The target is a pentapeptide repeat-containing protein from Salmonella enterica.

Target sequence: MNSADLSKILEEHKVWITSMRESGSRANLRDANLRDANLCDADLRDANLRDADLRDANLCGANLRDADLRGANLRDANLCDANLCGADLRGADL

Starting minibinder, 66 residues: MSEEEEEERQKELDELFDELREAIKAGDEDKENEVVQKIVEFRRENGESVDFAEFKERLRQILRQV

All structures and binding outcomes here are computed predictions, not measurements.

## Mutant 1: R43K

Binder R43, in helix 2, forms a salt bridge with target D93 and lies against the like-charged target R75. Lysine is predicted to be harmless but no better, so the parent sequence stays. K43 keeps the bridge, which may be what matters most here, and leaves R75. Binder Q10 and D14 pick up contacts with target G91.

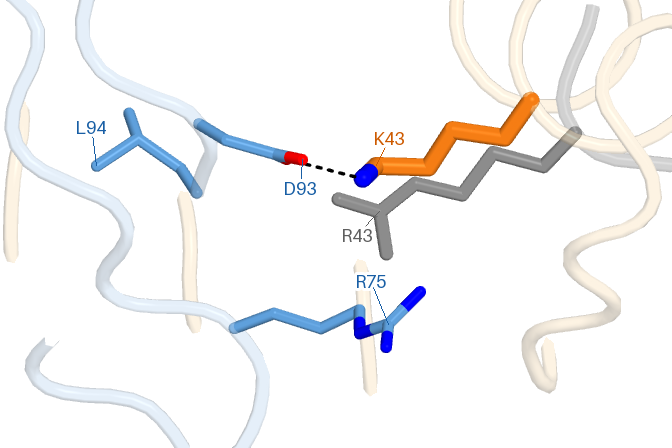
R43K near target R75, D93 and L94, with the old side chain gray, the new one orange and target residues blue. Dashes in these pictures mark polar contacts in a single prediction; only those that persist from model to model count as bonds in the text.

## Mutant 2: E48I

Binder E48, in the loop after helix 2, makes a salt bridge with target R75. Isoleucine is a large predicted loss and is dropped. The model can no longer place the binder reliably, probably because a hydrocarbon side chain leaves R75 without its counter-charge.

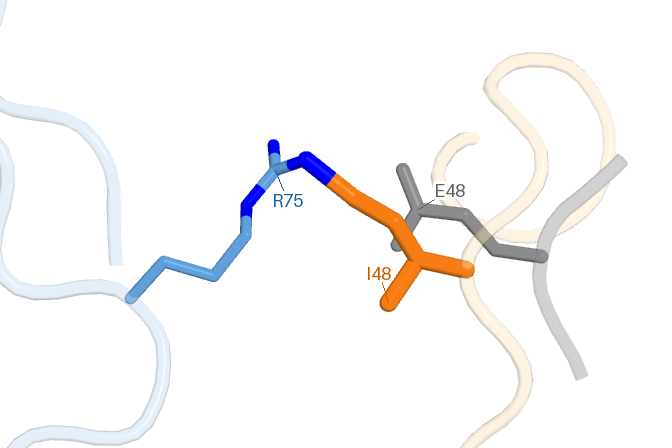
E48I beside target R75.

## Mutant 3: R43V

Valine replaces the binder arginine that contacts target D93 and R75. This mutant is less likely to bind, by the model, and is not kept. Its position on the target is uncertain. Since lysine is tolerated, the likely cause is the missing positive charge opposite D93.

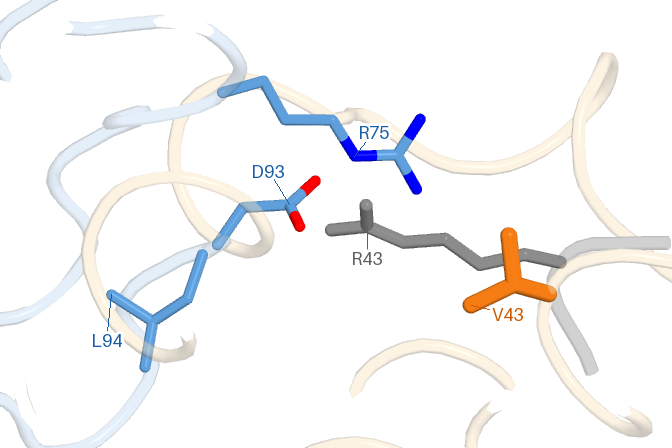
R43V overlaid on the parent pose, with target R75, D93 and L94.

## Mutant 4: E48K

This mutation reverses the charge of binder E48, the salt-bridge partner of target R75. It comes out far behind in the prediction, and the parent sequence stands. No dependable binding arrangement emerges. Lysine cannot make the bridge and may also repel the arginine.

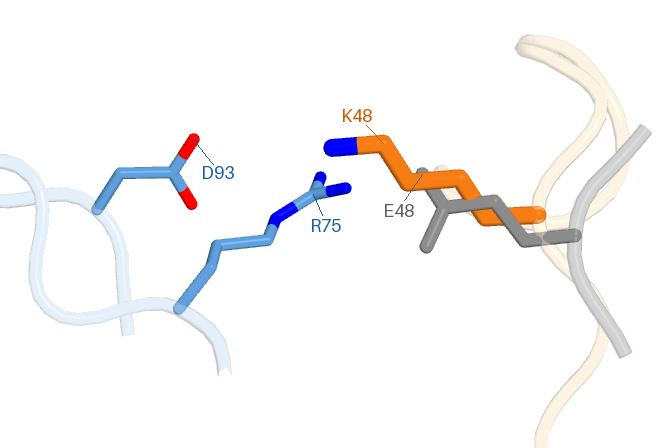
E48K overlaid on the parent pose, with target R75 and D93.

## Mutant 5: E48L

Leucine, similar in size to glutamate but nonpolar, takes the place of binder E48 opposite target R75. The mutation is predicted to be very harmful and is discarded. The modelled complex is again uncertain. With isoleucine, lysine and leucine all faring alike, the negative charge appears to be what this position supplies.

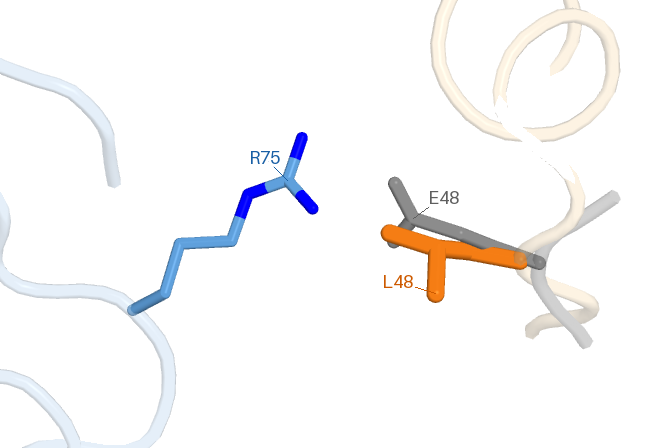
E48L overlaid on the parent pose, with target R75.

## Mutant 6: Q10M

Binder Q10, in helix 1, only grazes target G91 and A92. With methionine the binder is much less likely to bind, by the model, so glutamine stays. The mutant has no well-defined placement. Such light contacts do not explain so large an effect, though the exposed target backbone may prefer a polar neighbor.

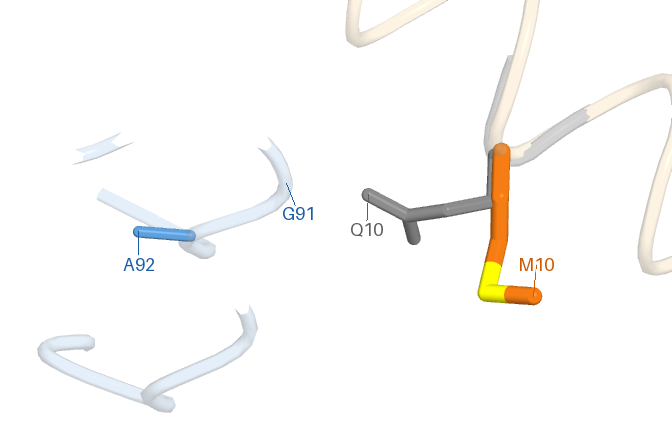
Q10M overlaid on the parent pose, with target G91 and A92.

## Mutant 7: V66A

V66, the binder's last residue, rests on target L84, A87 and L89. Trimming it to alanine comes out about level in the prediction, and the parent sequence is unchanged. A66 just brushes target L84, G86 and L89, while binder I62 and Q65 each give up a contact with L84. New contacts may compensate: binder D14 reaches target R90 and G91, and the Q65 backbone hydrogen-bonds to that of target C85.

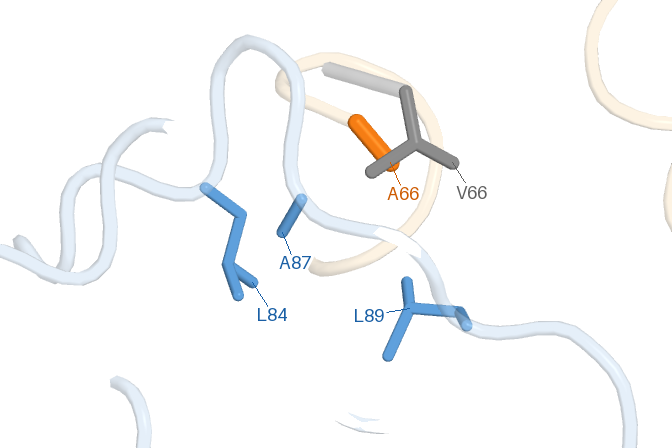
V66A with target L84, A87 and L89.

## Mutant 8: F17H and V66A

Binder F17, in helix 1, lies against target L94, and binder V66 against target L84, A87 and L89. Changing both gives a predicted gain, and the double mutant becomes the parent sequence. H17 and A66 keep those contacts, and binder D14 adds a hydrogen bond to the target G91 backbone.

Because V66A alone changes little, the gain seems to need H17, either by itself or together with A66. Histidine may suit this site by offering L94 a ring while being more polar than phenylalanine.

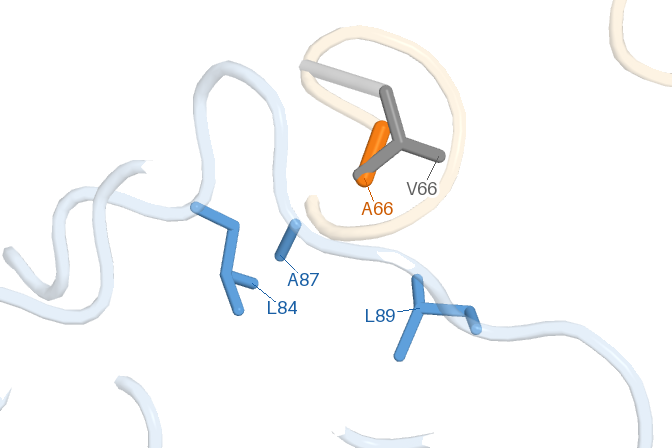
The V66A mutation of this pair, with target L84, A87 and L89.

## Mutant 9: R58I

From helix 3, binder R58 hydrogen-bonds to the backbone of target L74, A77 and L94. Isoleucine brings a large predicted loss and is rejected. The model finds no convincing way to seat the mutant. Arginine can donate hydrogen bonds to several backbone oxygens at once, whereas the isoleucine side chain donates none, so an anchor is probably lost.

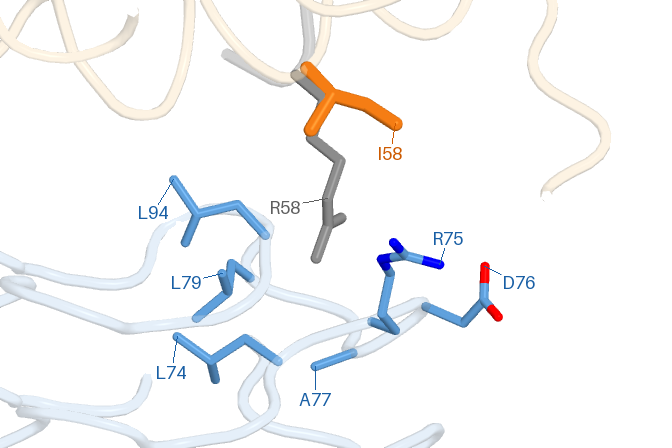
R58I overlaid on the parent pose, with target residues including L74, A77 and L94.

## Mutant 10: R43K

In the current parent sequence, binder R43 bridges to target D93, leans on target R75 and hydrogen-bonds to the target L94 backbone. Lysine comes out ahead in the prediction and is carried forward. K43 retains the bridge, loses the backbone bond and stays near R75 without pressing on it. Binder E48 now lies against R75, though also near the like-charged D93.

The slimmer cation may leave more room for the E48–R75 pair. The same mutation makes little difference in the starting design, so its value seems to depend on the surrounding sequence.

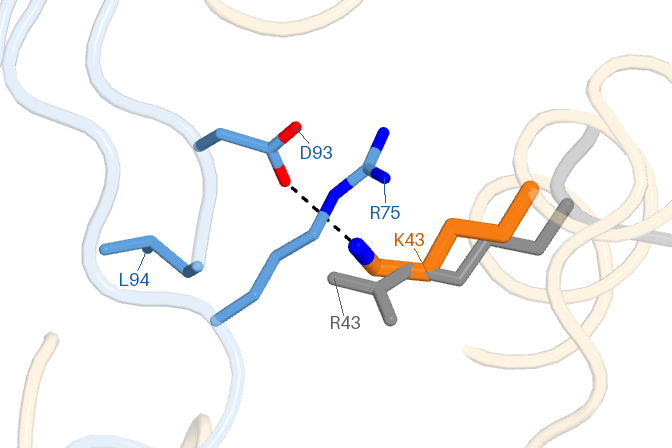
R43K with target R75, D93 and L94.

## Mutant 11: F42V

Binder F42, in helix 2, has no lasting contact with the target. Valine is predicted to be helpful and joins the parent sequence. V42 makes no steady contact either, but binder F55 now meets target L94. The effect is probably indirect, perhaps a small shift in how the binder's helices fit together.

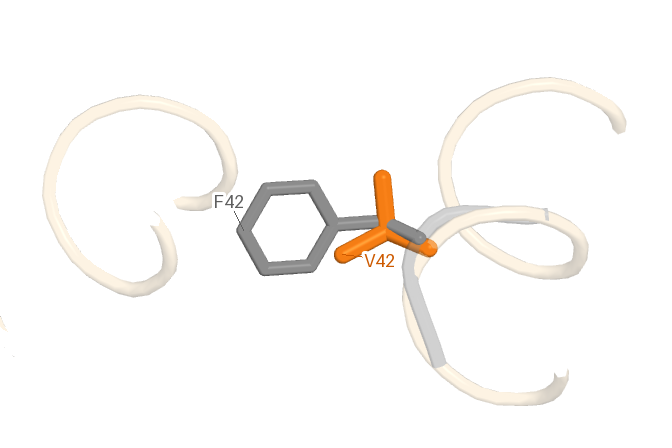
F42V, with no target residue close enough to draw.

## Mutant 12: R58H

Histidine replaces binder R58, which bonds to the backbone of target L74, A77 and L94. The result is a predicted loss, and arginine remains. H58 reaches the same partners and binder I62 gains target L89, but binder Q65 loses its hydrogen bond to target L84, and binder A66 leaves target L84 and A87. The shorter, mostly neutral side chain may hold its bonds only by shifting the end of helix 3.

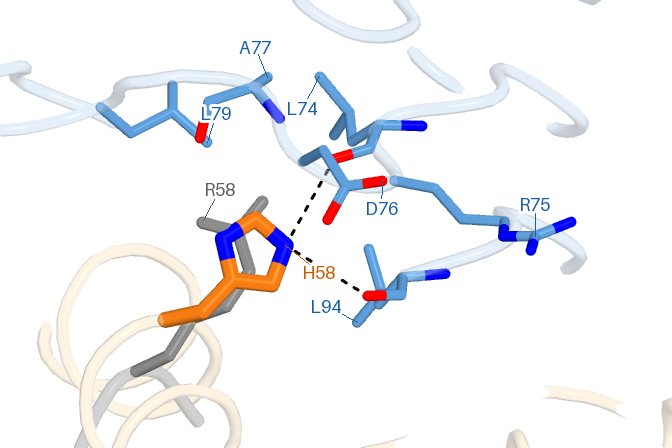
R58H with target residues including L74, A77 and L94.

## Mutant 13: E54K

Binder E54 sits in helix 3 without a consistent target partner. Reversing its charge yields neither a clear predicted gain nor a loss, and the parent sequence keeps glutamate. K54 finds no partner either, which suggests that charge matters little at this spot.

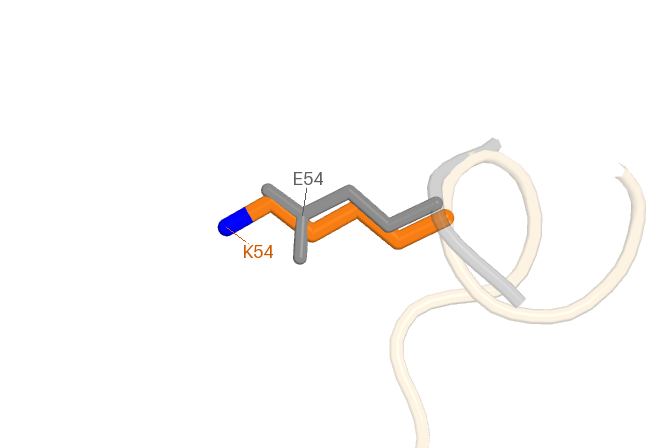
E54K, with no target residue near enough to show.

## Mutant 14: Q65N

Binder Q65, at the end of helix 3, lies against target L84 and hydrogen-bonds to its backbone. Asparagine comes out behind in the prediction and is set aside. N65 touches target C85 instead, and binder A66 loses target A87 and L89. The amide is the same but one carbon closer to the helix, so reach is the likely problem.

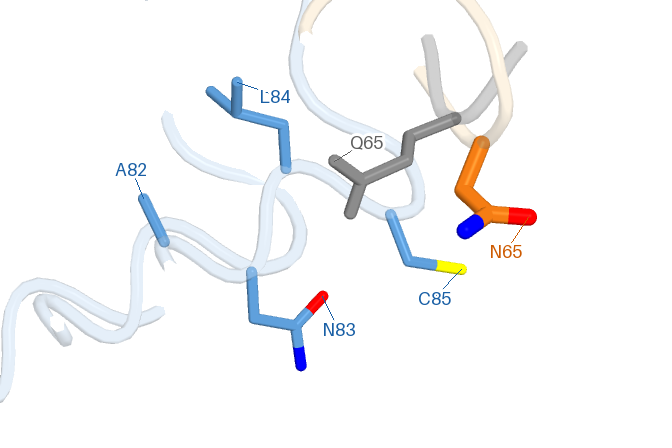
Q65N with target A82, N83, L84 and C85.

## Mutant 15: I62M

Binder I62, in helix 3, nestles among target L79, L84 and L94. Methionine is predicted to be harmful and is not adopted. M62 touches the same leucines, so the contacts do not explain the loss. A stiffer, branched side chain may simply fit this patch better.

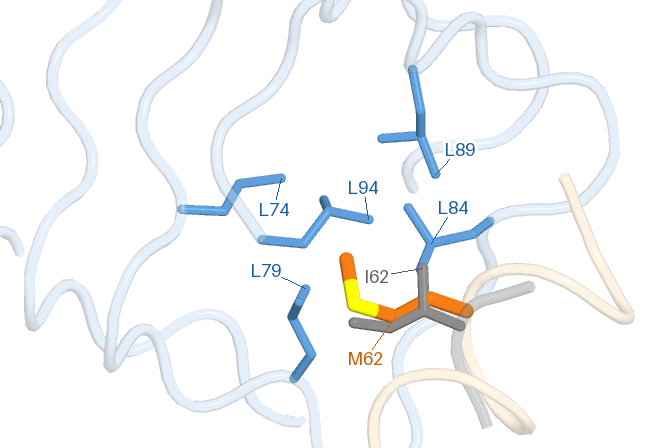
I62M among target L74, L79, L84, L89 and L94.

## Mutant 16: D51G

Binder D51, in the loop before helix 3, makes no persistent target contact. The glycine mutant is about as likely to bind, by the model, and the parent sequence stays as it is. G51 also has no steady partner, and the loop apparently tolerates the added flexibility.

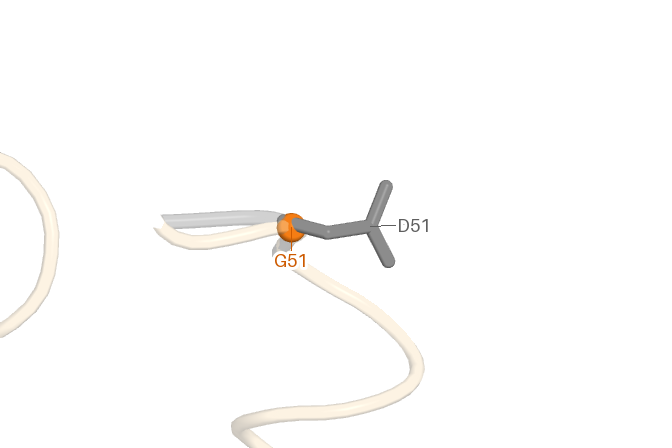
D51G, with no target residue within drawing range.

## Mutant 17: Q10R

Arginine replaces binder Q10, which lightly touches target G91 and A92. This mutant is more likely to bind, by the model, and becomes the parent sequence. R10 hydrogen-bonds to the backbone of target G71 and G91 and rests against target D93. Binder R9 gains a salt bridge to D93, although binder E6 also comes near that like charge. Taken with Q10M, this suggests that the site rewards a long hydrogen-bond donor, and that length alone is not enough.

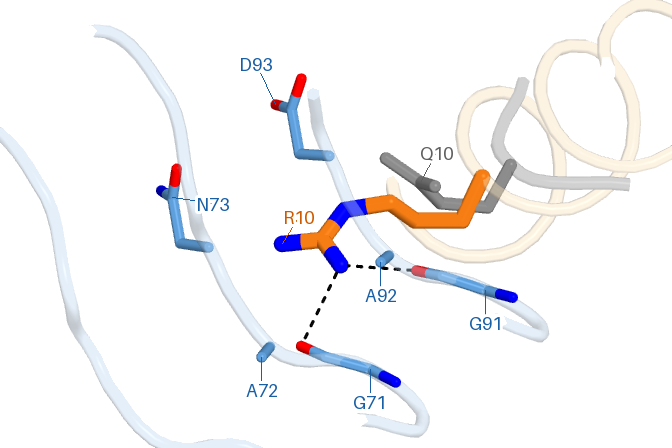
Q10R with target residues including G71, G91 and D93.

## Mutant 18: R9M

Binder R9, in helix 1, now pairs with target D93. Methionine gives a predicted loss, so arginine is retained. M9 has no stable target contact, and binder R10 and E6 both lose their proximity to D93. The salt bridge probably helps hold this end of helix 1 against the target.

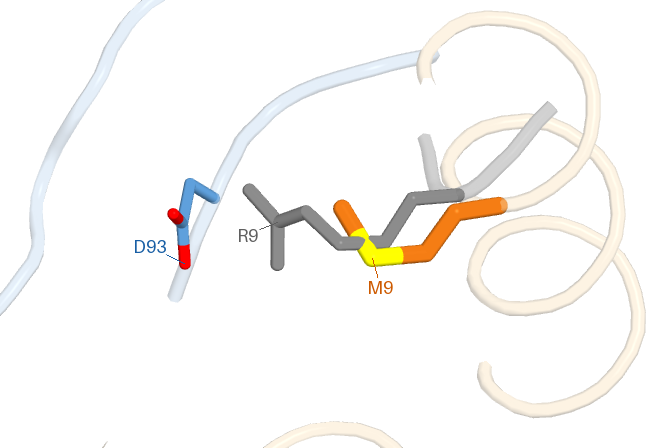
R9M near target D93.

## Mutant 19: K43L

Leucine replaces binder K43, the other salt-bridge partner of target D93. The mutant comes out far behind in the prediction and is dropped. The model cannot settle on a binding position. As with valine, the likely cause is the lost positive charge, which binder R9 apparently cannot make up for.

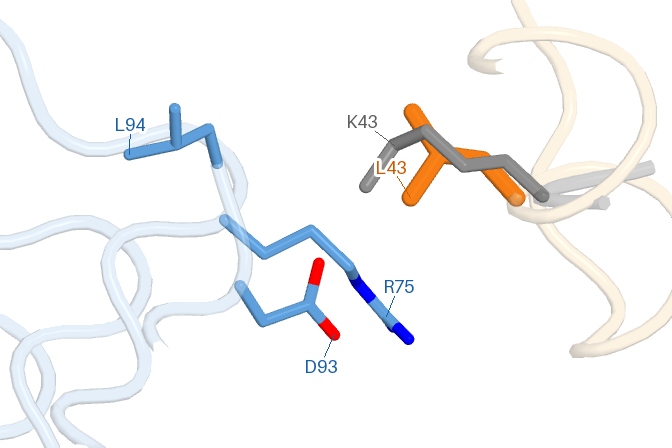
K43L overlaid on the parent pose, with target R75, D93 and L94.

## Final design

The best design is mutant 17, which carries Q10R, F17H, F42V, R43K and V66A. It comes out far ahead of the start in the prediction, and its interface is modelled with confidence.

Final sequence: MSEEEEEERRKELDELHDELREAIKAGDEDKENEVVQKIVEVKRENGESVDFAEFKERLRQILRQA

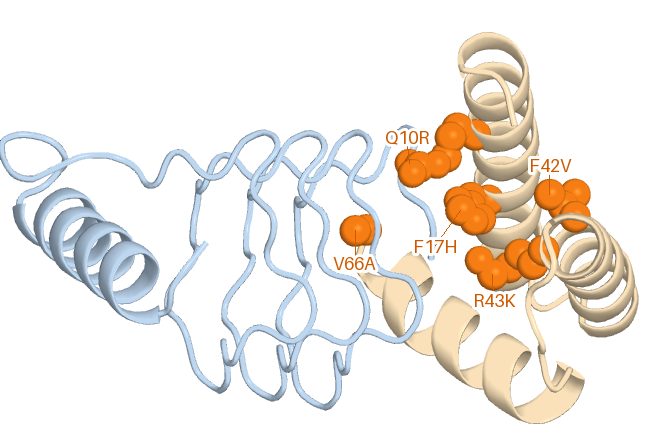
The final complex, with the target pale blue, the binder pale orange and side chains that differ from the start as orange spheres.

## What this target wants

The site is a stretch of target loops that presents exposed backbone, a patch of leucines, and the charged R75 and D93. The predictions favor giving each of these charges a partner: binder E48 for R75, and binder K43 and R9 for D93. For the target backbone they favor long hydrogen-bond donors, with binder R10 reaching G71 and G91, R58 reaching L74, A77 and L94, and Q65 reaching L84. Binder D14 and Q61 add further backbone bonds but are untested.

On the leucine patch, the predictions prefer isoleucine to methionine at binder position 62. Binder H17, F55 and L59 join it around target L94, and alanine is enough at binder position 66. Away from the interface, valine is favored over phenylalanine at binder position 42, while E54K and D51G make little difference.

The binder changes to avoid, by the model, are removing the acid at 48, placing nonpolar side chains at 9, 10, 43 or 58, and shortening the donors at 58 and 65.